# A minibinder against a GrpB family protein

The starting design is a helical minibinder of 89 residues, and its target is a GrpB family protein from Bacillales.

Target sequence: MYAAGNINVAHHLNFKTYLINHPEEAKAYGELKIHLAKQSPDDVHIYQNGKEAFCNELMSKAMKWASEREDNKDGQ

Starting binder sequence: SEELEEEIEEYFYSVAPYPDMPPLDMVFYKVLNVGNPNLKRKYIRAVKEFDEFAEKNLDDEEAVENFAESLASVLESEVKKVIEELESQ

Predicted structure:
Amino acid sequence: MYAAGNINVAHHLNFKTYLINHPEEAKAYGELKIHLAKQSPDDVHIYQNGKEAFCNELMSKAMKWASEREDNKDGQ
Amino acid sequence: SEELEEEIEEYFYSVAPYPDMPPLDMVFYKVLNVGNPNLKRKYIRAVKEFDEFAEKNLDDEEAVENFAESLASVLESEVKKVIEELESQ
């Protein structure tokens, strides 16, 4: 999934930038994480599994959003 | 102090969205599990320090990962101390 160089750092920063620009999704994700952690304080698998689909969808949106910004620069 | 607790939780929402950063995400889970407000504040500050470091060191992935591990190690030590004090009471 991740390659060498700055890709891992850039992916995390792109994800943060996406959520800054989409505050309702950021709030929903944070609320989900807190809810899962409080529901299952002794079972980390419930926390990890419960947020997996939401997190994957957000990351996919963030990667697409970042890629569209890159494509829009080629018309210089 | 329900308003203060809501303000702390809003800070967690604003700084906690990084998926799949294993050291910091695992610490986030542990800090929420313990529920100690001082640990939550320390976590929020650590994430802010991480963001500033990552933005200044975009080309040095190893340094950024090492810094994240260092921040998580300090926080995990503090979590263990709080848990041990609770169990000794």

All structures and binding effects here are predicted by computation, and none is measured in a laboratory.

The binder's second helix lies against the target. Its Asp25 forms salt bridges with target Lys33 and Lys51, while its Tyr29 rests among target Ala37, Pro41, Val44 and Tyr47. The first helix and the following loop also make contact, and the later helices reach target Val9 and Lys16.

Every edit is in the binder. Each mutant is built on the working design, the best so far, and compared with it.

## Asparagine 33 to tyrosine, glutamate 61 to leucine

This mutant is predicted to diminish binding. Tyr33, in the second helix, meets target Pro41 just as asparagine does. Leu61, in the fourth, keeps target Val9 but loses Gly5, and binder Pro17 slips off target Leu19 and Tyr29. The more hydrophobic side chains find no new partners.

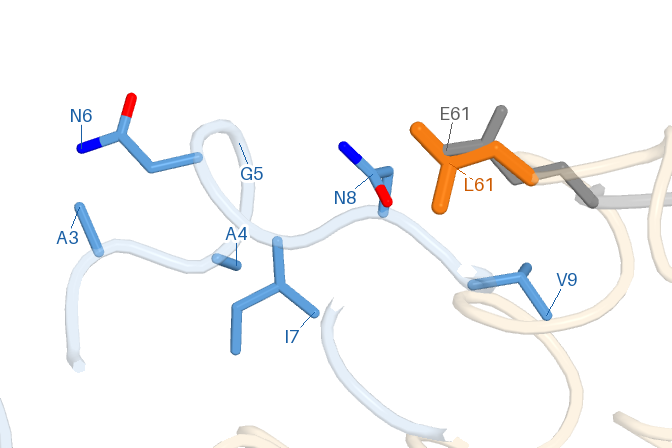
Glutamate 61 to leucine near target Gly5 and Val9, with the old side chain gray, the new one orange and target residues blue. Here and below, any dashes link polar atoms that lie close in one sampled model; the text follows the consensus of the predictions, so the two can differ.

## Aspartate 25 to alanine, leucine 32 to alanine

Predicted affinity decreases. Alanine cannot reproduce Asp25's salt bridges or its hydrogen bond to target Tyr47. Further along the helix, Leu32 covers target Ile34 and Ala37, whereas Ala32 only grazes Ile34. Either truncation could be responsible.

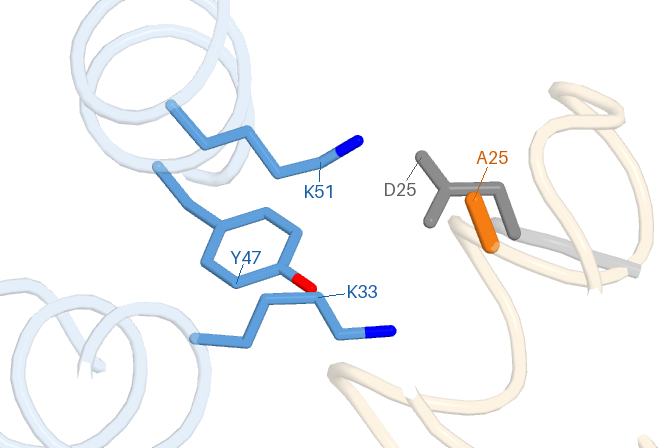
Aspartate 25 to alanine, with target Lys33, Tyr47 and Lys51.

## Asparagine 33 to phenylalanine, glutamate 61 to leucine

The result is a predicted loss. Phe33 still touches only target Pro41, and Leu61 trades target Gly5 for Asn8. Binder Asp20 even gains a salt bridge to target Lys51, so the contacts offer no clear explanation.

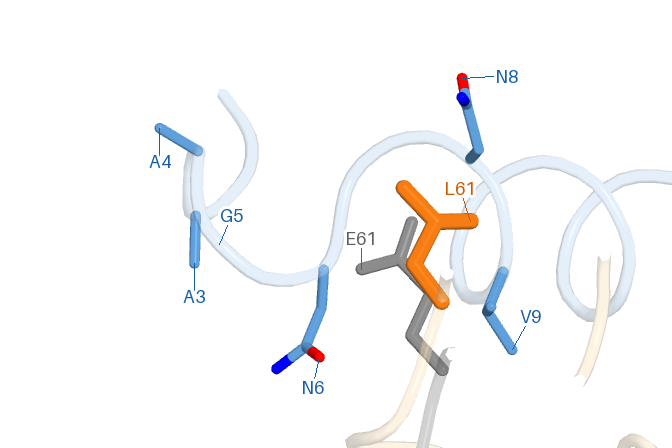
Glutamate 61 to leucine, near target Gly5, Asn8 and Val9.

## Aspartate 25 to glutamate, glutamate 61 to tyrosine

By the model, this mutant is less likely to bind. Glu25 keeps the bridge to target Lys51 but loses Lys33 and Tyr47, while Tyr61 scarcely reaches target Val9. Glutamate preserves the charge at position 25, but its extra methylene probably misplaces the carboxylate.

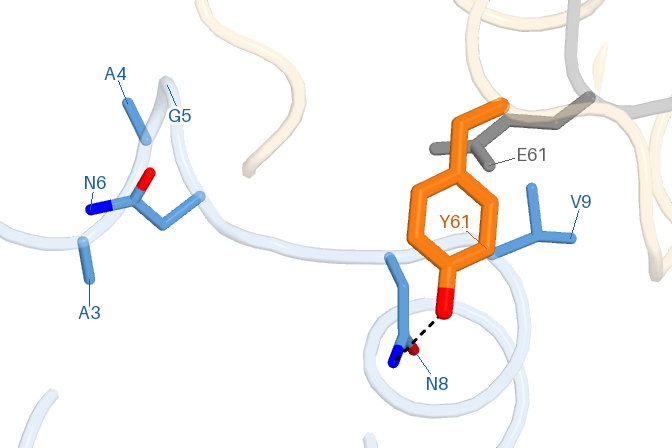
Glutamate 61 to tyrosine, near target Gly5 and Val9.

## Tyrosine 29 to glutamine, leucine 58 to tyrosine

Predicted affinity is about unchanged, and the working design stays. Gln29 gives up the ring's contacts with target Pro41 and Val44, but hydrogen-bonds to the backbone of Ala37 and Ser40, which may compensate. In a binder loop, Tyr58 only brushes target Leu13, where leucine packs.

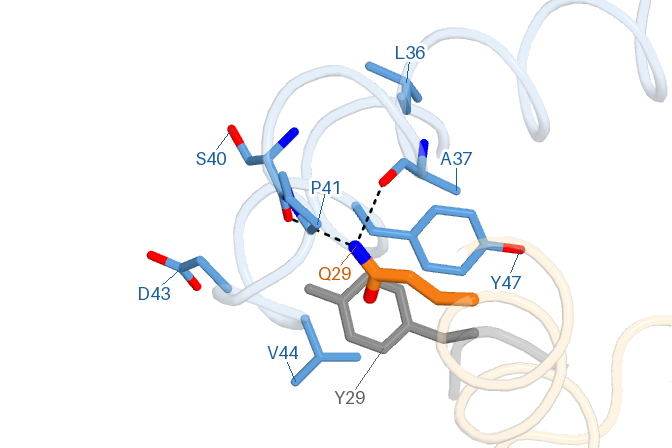
Tyrosine 29 to glutamine, with target Ala37, Ser40, Pro41, Val44 and Tyr47.

## Alanine 16 to isoleucine, leucine 58 to isoleucine

The model sees little difference, and neither edit is kept. Ile58 adds target Val9 to its contact with Leu13. Ile16, at the end of the first helix, loses alanine's backbone hydrogen bond to target Lys33. These effects may cancel.

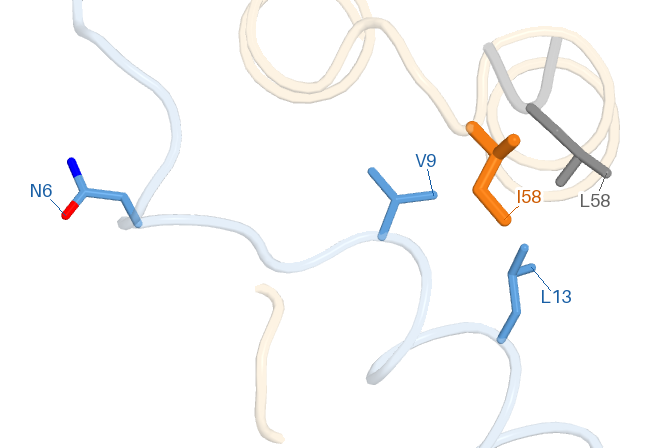
Leucine 58 to isoleucine, beside target Val9 and Leu13.

## Tyrosine 18 to asparagine, aspartate 51 to tyrosine

Predicted binding holds roughly steady, leaving the working design in place. In the loop, Asn18 drops tyrosine's contact with target Lys16. In the third helix, Tyr51 touches that lysine but cannot form aspartate's salt bridge. Neither interaction seems essential here.

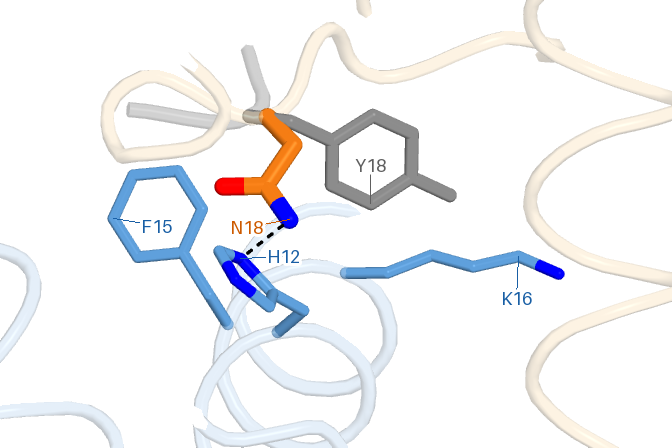
Tyrosine 18 to asparagine, near target Phe15 and Lys16.

## Glutamate 9 to arginine, tyrosine 29 to glutamate

Together these bring a predicted loss. Position 9 has no lasting target contact in either form. Glu29 retains target Ala37 and Tyr47 but loses all of tyrosine's hydrogen bonds. Unlike tyrosine or glutamine, a carboxylate cannot donate a hydrogen bond to backbone carbonyls, a plausible cause.

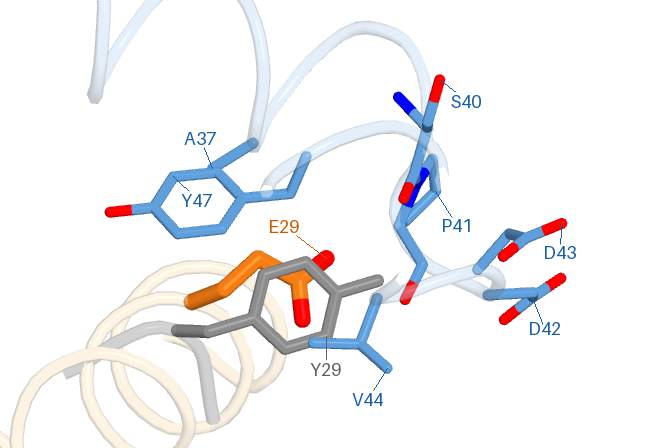
Tyrosine 29 to glutamate, with target Ala37, Ser40, Pro41, Val44 and Tyr47.

## Alanine 16 to leucine, tyrosine 18 to lysine

The pair is predicted to diminish binding. Leu16 touches target Gly30 but loses the backbone bond to Lys33, and Lys18 leaves target Lys16. Earlier mutants tolerate similar losses, so the added positive charge near target lysines may matter.

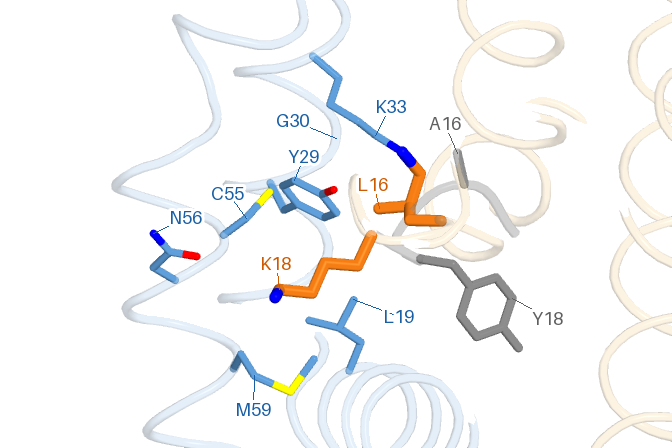
Alanine 16 to leucine and tyrosine 18 to lysine, near target Tyr29, Gly30 and Lys33.

## Proline 19 to phenylalanine, glutamate 61 to aspartate

Predicted affinity increases greatly, and this mutant becomes the working design. Pro19 has no steady partner, whereas Phe19 reaches from the loop to the ring of target His12. The shorter Asp61 sits against target Asn8 and hydrogen-bonds to the backbone of Val9. Binder Asp20 also gains a hydrogen bond to target Tyr29. Replacing the rigid proline may let the loop settle closer, though the two edits' contributions cannot be separated.

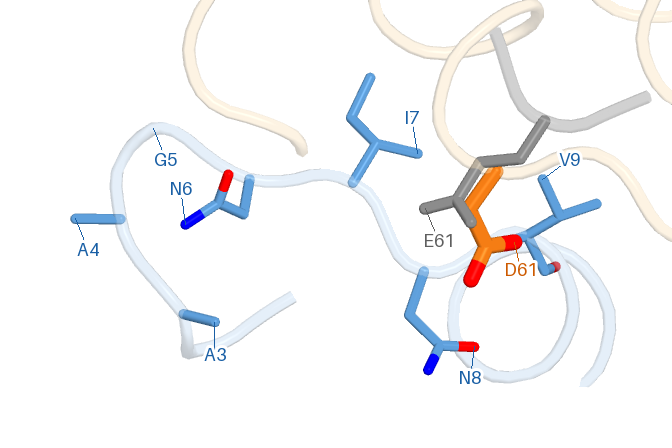
Glutamate 61 to aspartate, with target Gly5, Asn8 and Val9.

## Proline 17 to lysine, aspartate 61 to glutamate

A predicted loss follows. Pro17 fits against target Ala26, Tyr29 and Gly30, of which the flexible lysine keeps only Ala26. Glu61 loses the backbone bond to target Val9, consistent with that bond needing a shorter side chain.

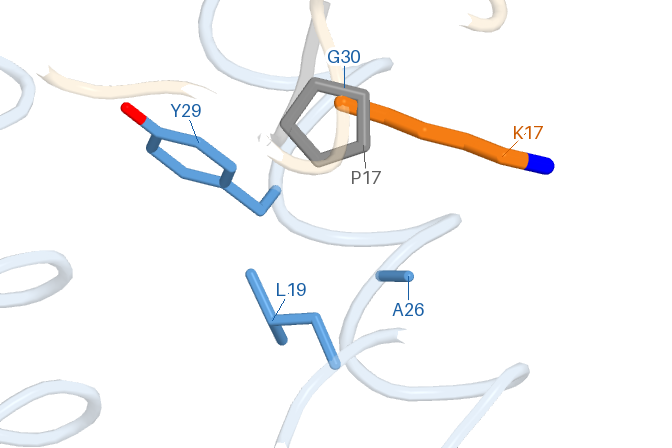
Proline 17 to lysine, with target Ala26, Tyr29 and Gly30.

## Leucine 32 to phenylalanine, glutamate 65 to glycine

The model makes this mutant less likely to bind. Phe32 meets the same target residues as leucine: Ile34, Ala37 and Lys38. Gly65 gives up most of glutamate's contact with target Asn6 and Ile7, and may loosen the fourth helix. Binder Asp20 also loses its bridge to target Lys33.

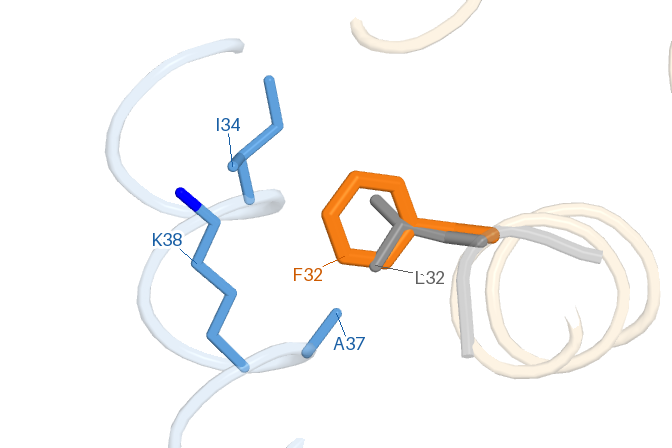
Leucine 32 to phenylalanine, against target Ile34, Ala37 and Lys38.

## Tyrosine 29 to isoleucine, aspartate 51 to glutamate

Predicted affinity falls. Glu51 keeps the bridge to target Lys16 and adds a hydrogen bond to His12. Ile29, however, loses target Val44 and the backbone bonds to Ser40, Pro41 and Asp43. As with glutamate at position 29, the missing donor is a likely culprit.

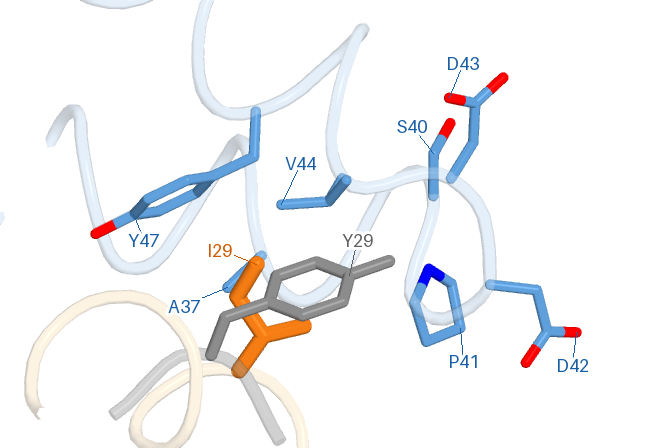
Tyrosine 29 to isoleucine, with target Ser40, Pro41, Asp43, Val44 and Tyr47.

## Tyrosine 13 to glutamate, methionine 21 to leucine

These edits are predicted to boost binding, and both enter the working design. Glu13, in the first helix, still touches target Ile34, and Leu21, in the loop, still touches target Ile7 and His12. The unchanged partners leave the gain unexplained, although leucine is less flexible than methionine and may cost less to fix in place.

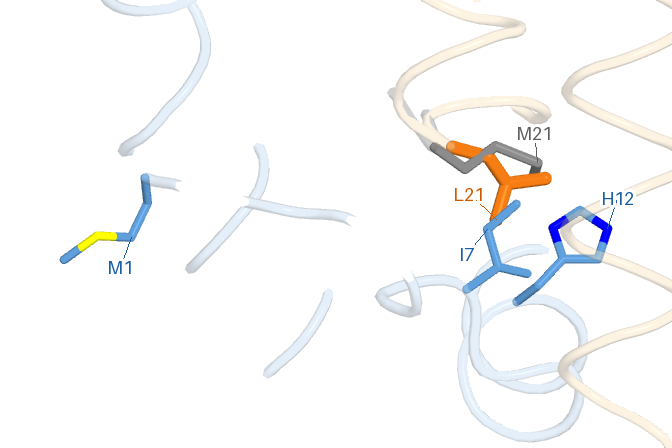
Methionine 21 to leucine, beside target Ile7 and His12.

## Aspartate 20 to histidine, glutamate 65 to glutamine

The predicted loss is large. In the working design, Asp20 bridges target Lys33 and Lys51 and hydrogen-bonds to target Tyr29. His20 loses all three interactions, resting on target Phe15, Cys55 and Met59. Gln65 keeps target Ile7, so suspicion falls mainly on the missing charge at position 20.

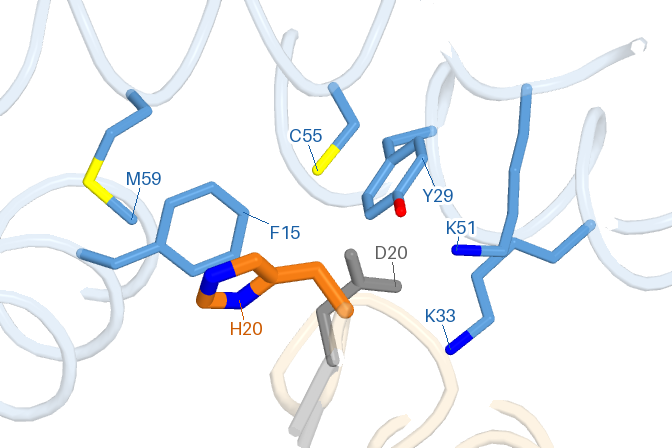
Aspartate 20 to histidine, with target Phe15, Tyr29, Lys33, Lys51, Cys55 and Met59.

## Aspartate 25 to valine, aspartate 61 to phenylalanine

Predicted affinity decreases sharply. The model cannot place this binder reliably, so its contacts cannot be read. Chemically, valine cannot replace Asp25's salt bridges, nor can a phenyl ring hydrogen-bond to the target backbone as Asp61 does.

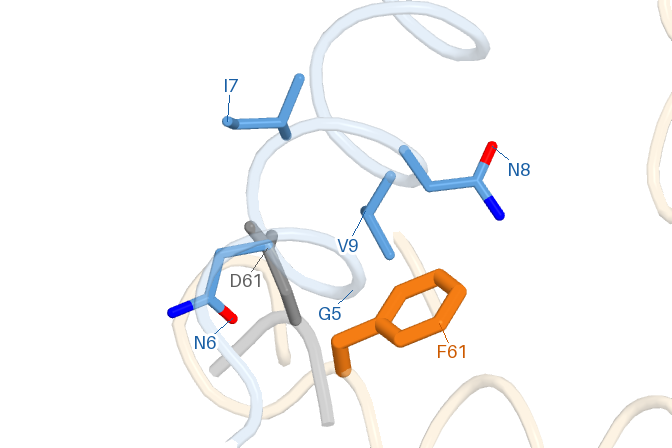
Aspartate 61 to phenylalanine, with target Asn8 and Val9.

## Proline 17 to glutamine, aspartate 20 to histidine

This combination is predicted to diminish binding. Gln17 trades target Tyr29 and Gly30 for Lys27, and His20 again lacks the salt bridges. Two losses with His20, beside different companion edits, strengthen the case for aspartate.

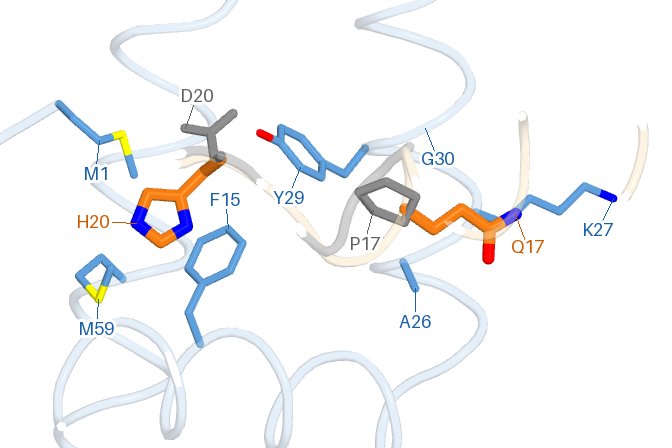
Proline 17 to glutamine and aspartate 20 to histidine, near target Phe15, Ala26, Lys27, Tyr29 and Met59.

## Phenylalanine 50 to leucine, aspartate 60 to glutamate

The mutant is less likely to bind, by the model. Phe50 reaches target His12 from the third helix, but leucine makes no lasting contact. Loop position 60 only skims target Val9 either way, so the lost ring is the likelier cause.

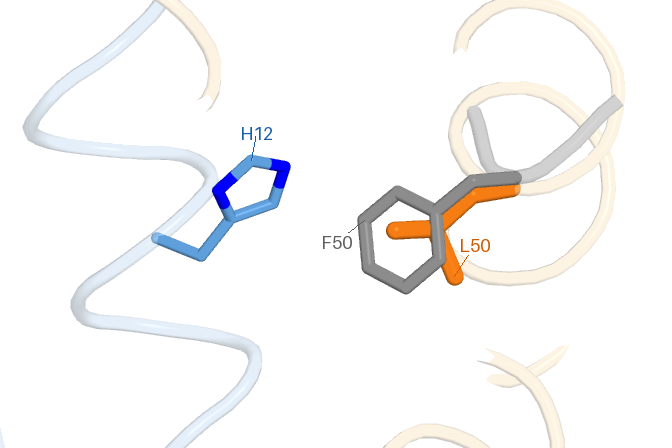
Phenylalanine 50 to leucine, near target His12.

## The resulting design

The best design carries tyrosine 13 to glutamate, proline 19 to phenylalanine, methionine 21 to leucine and glutamate 61 to aspartate. It shows a large predicted gain over the start, with a confidently modelled interface.

Final binder sequence: SEELEEEIEEYFESVAPYFDLPPLDMVFYKVLNVGNPNLKRKYIRAVKEFDEFAEKNLDDDEAVENFAESLASVLESEVKKVIEELESQ

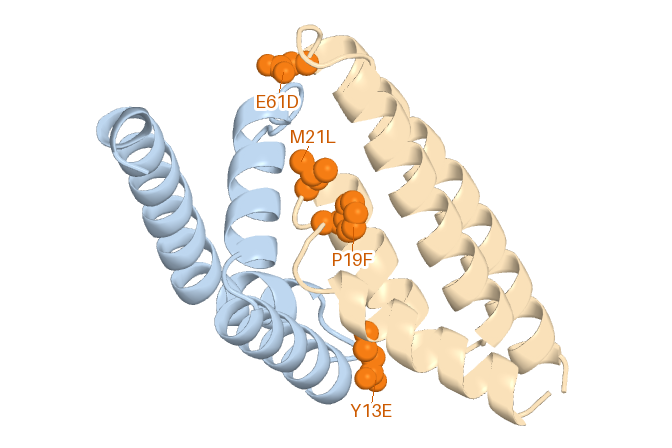
The final complex, with the target pale blue, the binder pale orange and side chains that differ from the start as orange spheres.

## What this target wants

Because the edits come in pairs, preferences at single positions are inferences. The predictions favor aspartates at binder positions 20 and 25, both paired with target Lys33 and Lys51. They favor a hydrogen-bond donor at position 29, facing the target backbone around Ser40: tyrosine also supplies broad packing, and glutamine appears tolerated.

Around target His12, the predictions favor aromatic rings at binder positions 19 and 50, with leucine at 21. Proline suits position 17, against target Ala26, Tyr29 and Gly30, and a short aspartate suits position 61, beside the backbone of target Val9.

The changes to avoid, by the model, are removing or lengthening the acid at 25, histidine at 20, glutamate or isoleucine at 29, and large hydrophobic side chains at 61. Extra bulk at 32 or 33 shows no predicted benefit.